Shaping a minibinder against a MarR family regulator

The surface that our binder covers is mostly helical, and it belongs to a DNA-binding MarR family transcriptional regulator from Micrococcaceae. One part of it is rich in arginines, while another is lined with phenylalanines and leucines.

Here is the target: MHSQPSDSADLGDLFHAAFRGLRRTWAEQLAPWEMTPHQWRALMTLMRRRPAGDTKAGSLMAPEDPSAREPMRLKDLAERLRIAPRSATEVVDQLEAKGLVRRDPDPTDRRATLVAATAAGQELFAKISAERRGKSSEYFGRLSTEDRAELARILGQLGD

And here is the starting binder, with 66 residues and three helices: DAVEEFREELNDFRVFLLEHVPEGDEEGEKEVEDVYDYAYENGDGSSESTSLFYPFFYKLYFLLNQ

Every structure and outcome we will discuss is computed, and none has been confirmed by experiment.

At the start, acidic side chains on the binder's first two helices pair with target R20, R23, R41, R48, R82 and R132. The third helix lays aromatic rings against target F15, F19, F140 and L155. We compare each design with the running best, initially this starting binder.

We begin with F53Q, in the third helix, which ranks about level with the start. The phenylalanine rests on target H16 and F19, whereas the glutamine finds no lasting partner. The binder shifts and makes contacts elsewhere, including one from its E9 to target F19, which may offset the loss.

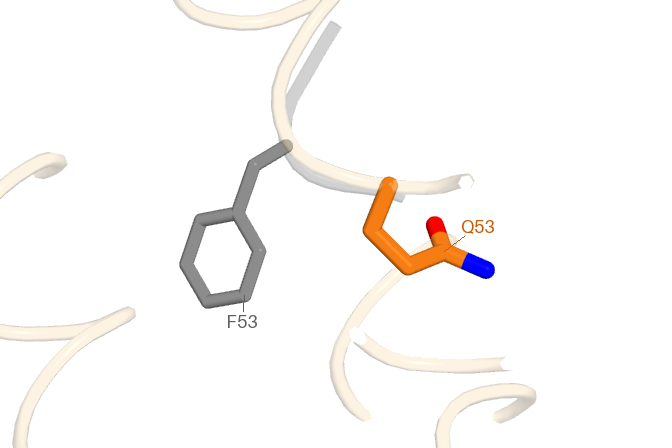
F53Q, with the old binder laid onto the new pose, the old side chain gray and the new one orange; target residues, blue in close-ups, are too distant to be drawn here. Only one of the repeated predictions is pictured each time, with dashes for its possible hydrogen bonds; a bond that most other predictions lack is treated as absent in the text.

F57Y, one turn along, leaves the ranking essentially unchanged. The ring stays against target F15, A18 and F19, and its new hydroxyl hydrogen-bonds to the backbone of F15 and F19. Contact with target F140 disappears, so this may be an even trade.

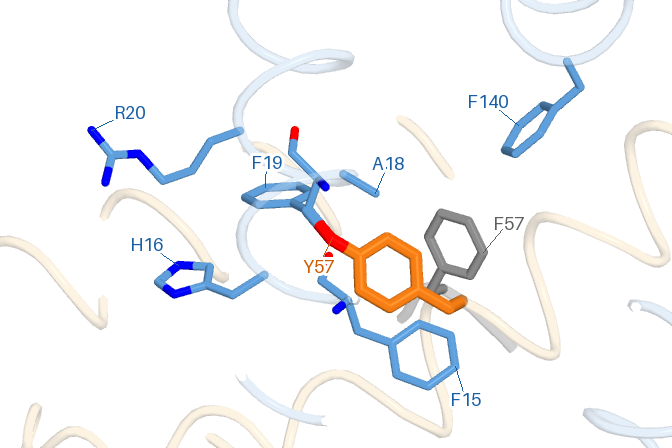
F57Y among target F15, A18, F19 and F140.

E9V/E19R/E29G scores far below the running best. The three glutamates originally form salt bridges with target R20, R132 and R48, respectively. The variant cannot be placed reliably, but removing three acids and adding a positive charge plausibly suits this basic surface poorly. We cannot divide the blame among them.

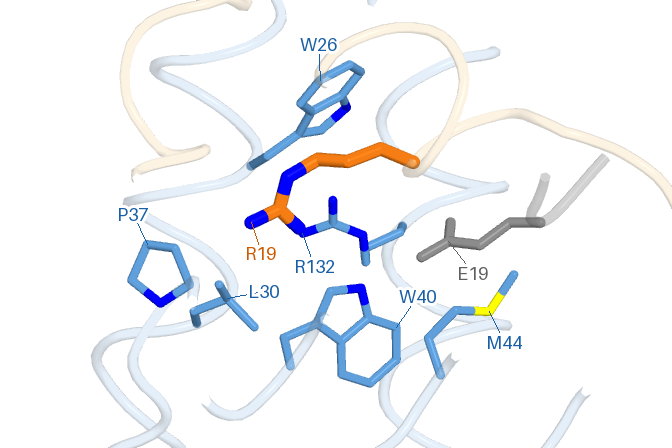
E19R, laid onto the earlier pose, near target W40, M44 and R132.

With F16H/T50N/Y61L, the calculation shows no real preference. In the first helix, the histidine keeps the phenylalanine's contact with target W26 and hydrogen-bonds to R132. The asparagine stays on target H16, adding hydrogen bonds to it and to D13. The leucine still reaches target F140 and L151, but gives up the tyrosine's contacts with R148, A152 and L155. Polar gains may be balancing lost packing.

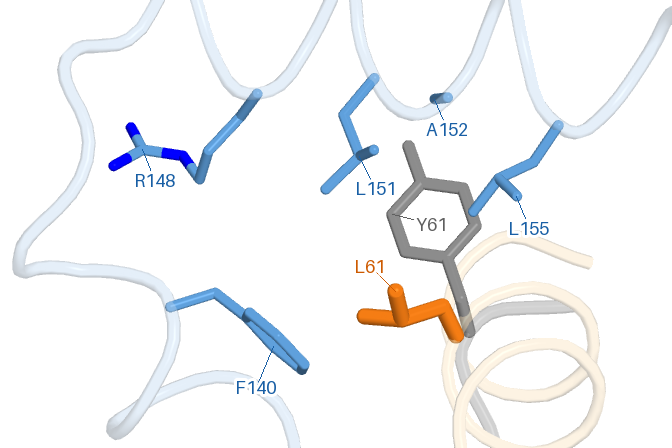
Y61L beside target F140, L151, A152 and L155.

F53L ranks alongside the running best. Leucine touches target H16 and F19, just as phenylalanine does. Taken with the glutamine result, this suggests that binder position 53 has no particular need for a ring.

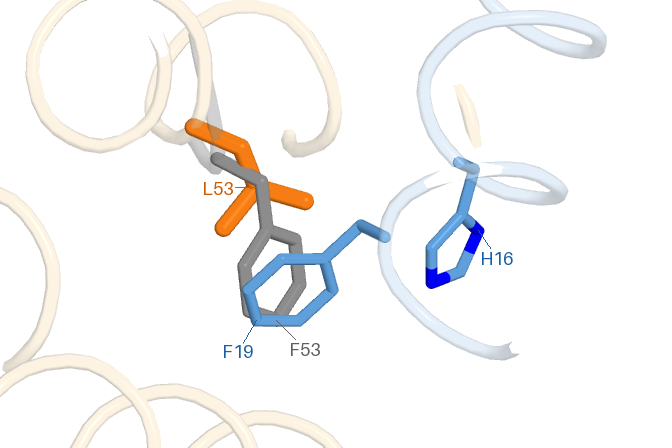
F53L with target H16 and F19.

L18H/E23R/F53D is disfavored by the calculation. Beforehand, the backbone of binder L18 hydrogen-bonds to target R48, and E23, in a binder loop, pairs with target R69. The prediction leaves the variant's position uncertain. Charge repulsion at target R69 is one possible cost, and an aspartate next to the nonpolar target F19 is another.

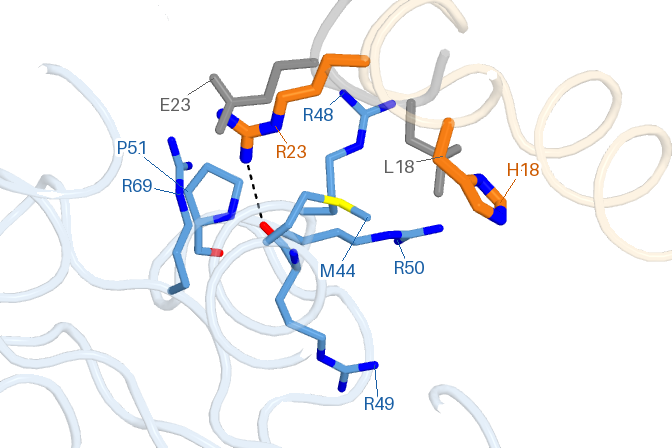
E23R and L18H near target M44, R48 and R69.

E19I, in the first helix, makes little difference to the score. The glutamate's salt bridge to target R132 and hydrogen bond to W40 are gone, but isoleucine still lies against W40, M44 and R132 and also reaches S129 and R133. Nonpolar packing can apparently stand in for the charge pair.

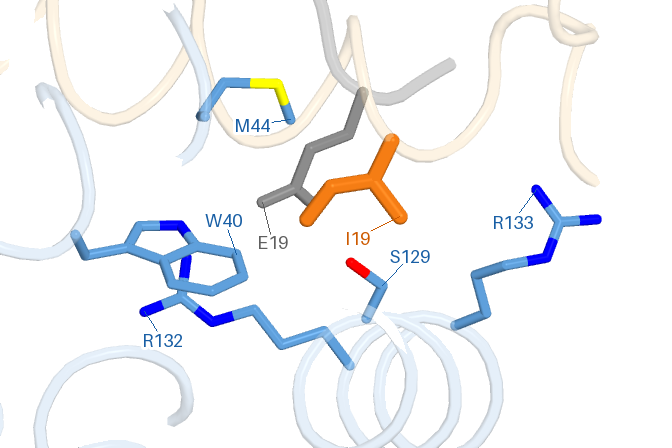
E19I amid target W40, M44, S129, R132 and R133.

Y54F is computed to be roughly neutral. Removing the hydroxyl removes a hydrogen bond to the backbone of target G12, and contact with L11 goes too. The ring remains on target G12 and F15, so that bond seems dispensable in this pose.

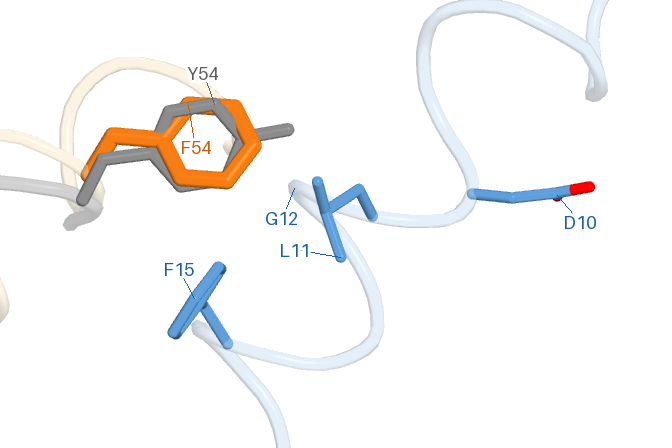
Y54F next to target L11, G12 and F15.

T50Y/Y61F/F62K, all in the third helix, scores about the same as the running best. Tyrosine takes over the threonine's contact with target H16. Binder F61 loses the hydrogen bond to the backbone of target R148 but stays against F140, L151, A152 and L155. Binder F62 only grazes target A152, and the lysine has no consistent contact, so the packing changes little.

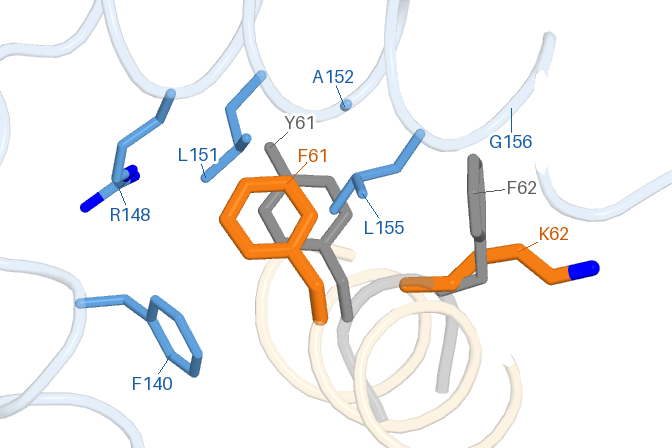
Y61F and F62K near target F140, R148, A152 and L155.

N11H/E19R/F56I ranks lower. In the running best, binder N11 leans on target R41 and binder F56 on target F19; for the variant we have no trustworthy arrangement. Once again an arginine replaces the glutamate that pairs with target R132. Repulsion is a reasonable suspicion, though neither design isolates it.

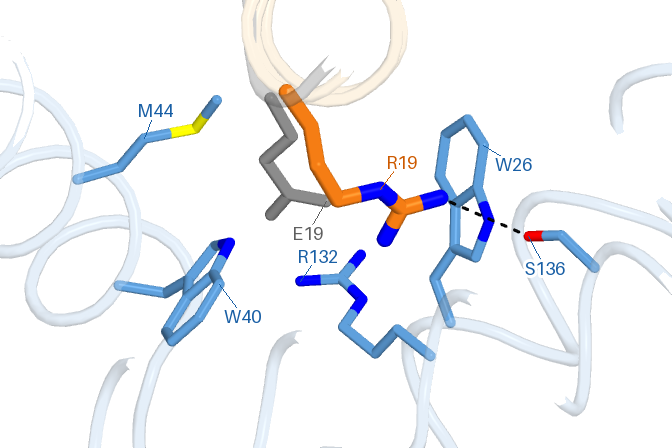
E19R with target W26, W40, M44, R132 and S136.

E5Q/E8Q/N11W is computed to be unfavorable. Binder E5 has no stable partner, but E8 hydrogen-bonds to target H38 and forms a salt bridge with R41, which binder N11 also touches. The new contacts cannot be read with confidence. Neutralizing the acid or crowding target R41 with tryptophan could each be responsible.

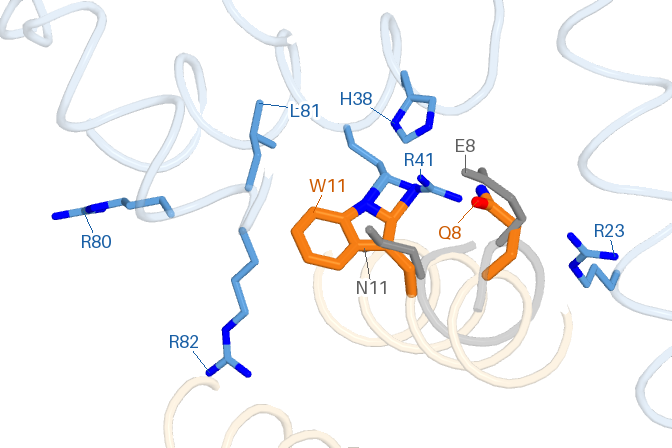
N11W and E8Q around target H38, R41 and R82.

Y36D/Y61V/F62S is neither favored nor disfavored. In the second helix, aspartate exchanges the tyrosine's packing against target R82 for a salt bridge. Valine retains target F140, A152 and L155, and serine gives up only a glancing contact. Binder position 61 thus seems to accept nonpolar side chains of several sizes in this pose.

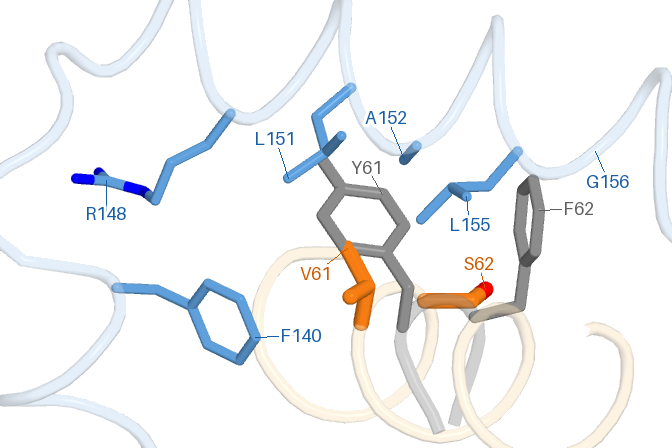
Y61V and F62S beside target F140, A152 and L155.

E19W also ranks about even. Tryptophan gives up the glutamate's polar bonds, keeps target W40, M44 and R132, and extends to F125 and S129. As with isoleucine, broader packing may compensate. No substitution has been carried forward so far.

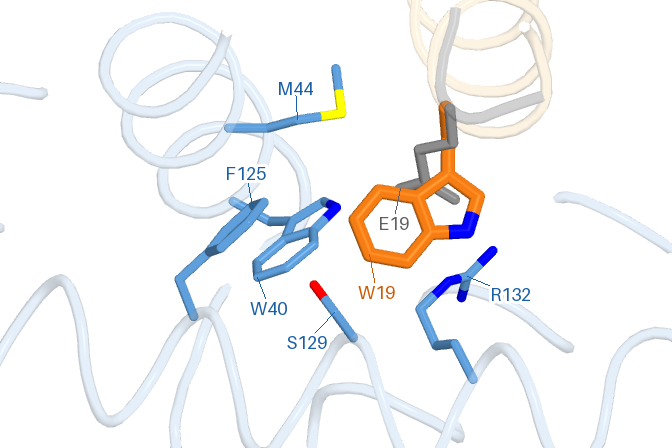
E19W among target W40, M44, F125, S129 and R132.

N11K/V15A/Y58F scores far above the start and becomes the running best. The lysine keeps the asparagine's contact with target R41 and adds a hydrogen bond to the backbone of R82. Where valine presses on target R41 and M44, the smaller alanine only brushes them and W40. The pose shifts, and binder residue 58 moves from target L155 and G159 to F15, A18, F19 and F140.

That nonpolar cluster should suit a ring without a hydroxyl, and the alanine may leave room for the binder to settle differently. Both ideas are inferences, because the three substitutions arrive together. All three are carried forward.

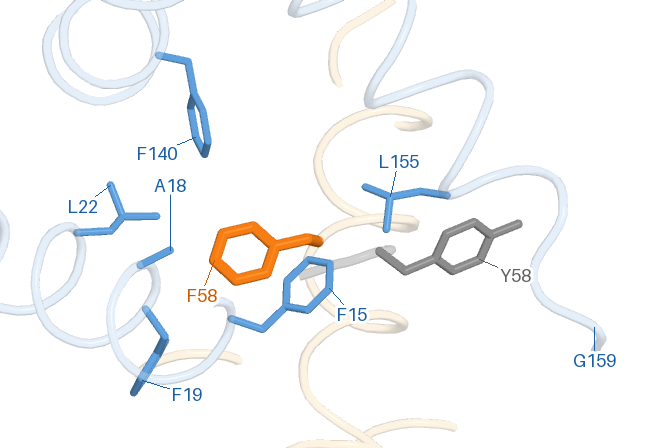
Y58F with target F15, A18, F19, F140, L155 and G159.

On this background, F16M is superior by the score, and it is kept as well. The phenylalanine touches target L22, W26 and S136; methionine holds on to L22 and W26 and exchanges S136 for R23. Nearby, binder E9 gains a salt bridge to target R23, and binder D12 packs against that same arginine. A flexible nonpolar chain may let the first helix fit more closely than a rigid ring allows.

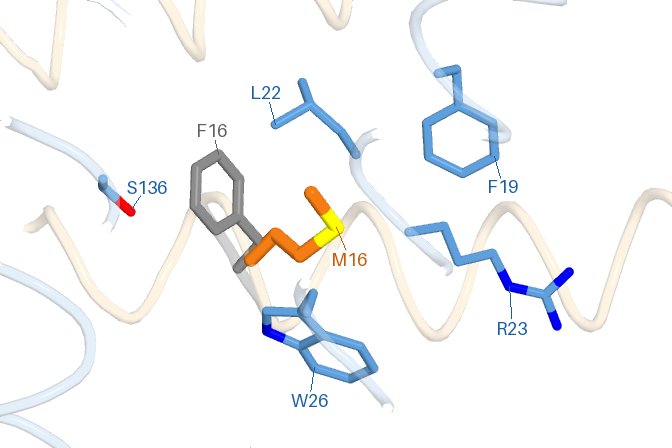
F16M beside target L22, R23, W26 and S136.

Y54V ranks lower than this new running best and is dropped. By now the tyrosine lies on target H16 and F19, while valine reaches only F15. The binder moves, its P55 leaving target F15 and its F56 leaving target G159 and D160. Since phenylalanine is tolerated here, albeit in the earlier pose, the large ring may be what helps seat the third helix.

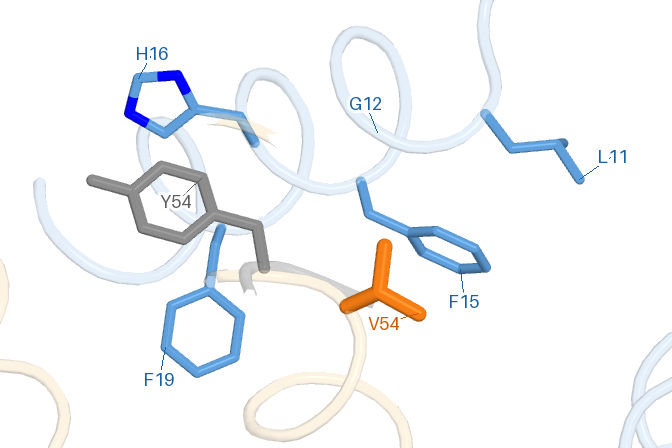
Y54V near target F15, H16 and F19.

N65Q scores on a par with the running best and is not retained. At the end of the third helix, the asparagine's contact with target F140 gives way to a hydrogen bond from the longer glutamine to target S136, apparently an exchange of similar value.

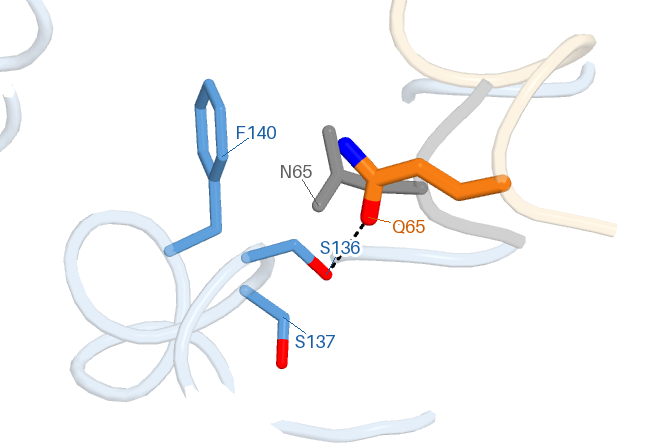
N65Q with target S136, S137 and F140.

K11Q/E29Y/D37Y is inferior by the score. Glutamine preserves the lysine's hydrogen bond to the backbone of target R82 and adds one to R41, although it no longer packs against R82. In the second helix, both acids lose their salt bridges: binder Y29 scarcely reaches target R48, and binder Y37 simply rests on target R82. The lost charge pairs are a plausible cause, but we cannot separate them from the change at binder position 11.

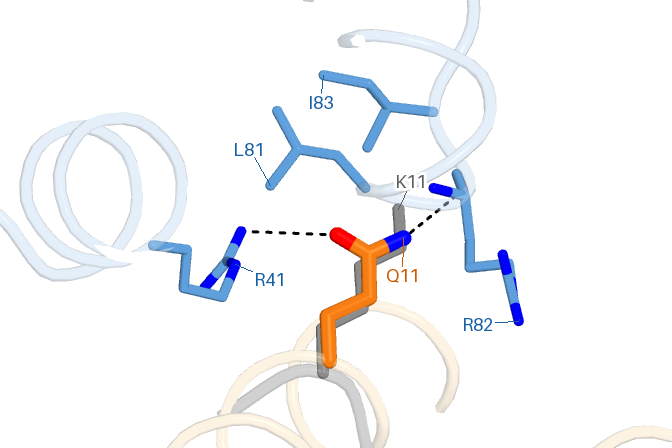
K11Q beside target R41, L81, R82 and I83.

The best design overall therefore carries N11K/V15A/F16M/Y58F. It ranks far higher than the start, and its interface is predicted with confidence.

Here is its sequence: DAVEEFREELKDFRAMLLEHVPEGDEEGEKEVEDVYDYAYENGDGSSESTSLFYPFFFKLYFLLNQ

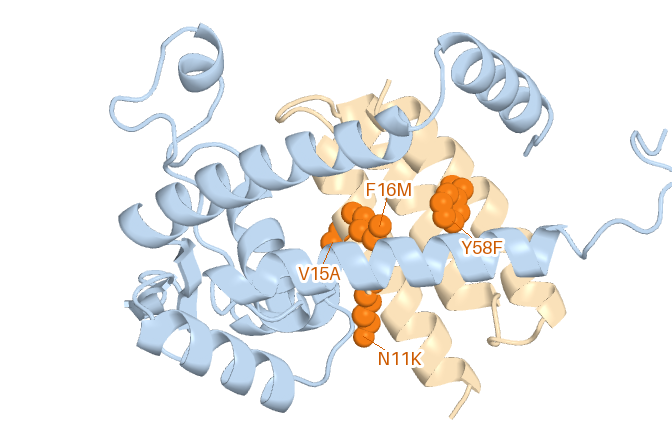
The whole final complex, with the target pale blue, the binder pale orange and the side chains changed by N11K/V15A/F16M/Y58F shown as orange spheres.

So what does this target want from a binder? The predictions favor acids facing its arginines: binder E8, E9 and D12 at target R41 and R23, binder E23 and E29 at target R69 and R48, and binder D37 and E41 at target R82. Within the first helix, they favor flexible, nonpolar M16 against target L22, R23 and W26. They also favor, as a set, a long K11 that reaches the target backbone, a small A15 and a nonpolar F58. Binder position 19 accepts glutamate or, at least in the starting background, a sizeable hydrophobic side chain.

Along the third helix, the preferred model covers the nonpolar patch with rings: binder Y54 and F58 around target F19, and binder Y61 and F62 around target F140. Tolerance seen before the pose shifts may not carry over, since binder F62 goes from a marginal contact to broad packing.

The predictions argue against shrinking binder Y54 to valine. Less directly, because the evidence comes from combined substitutions, they argue against stripping away the acids that face the target's arginines without supplying good packing in return, and against putting arginine in their place.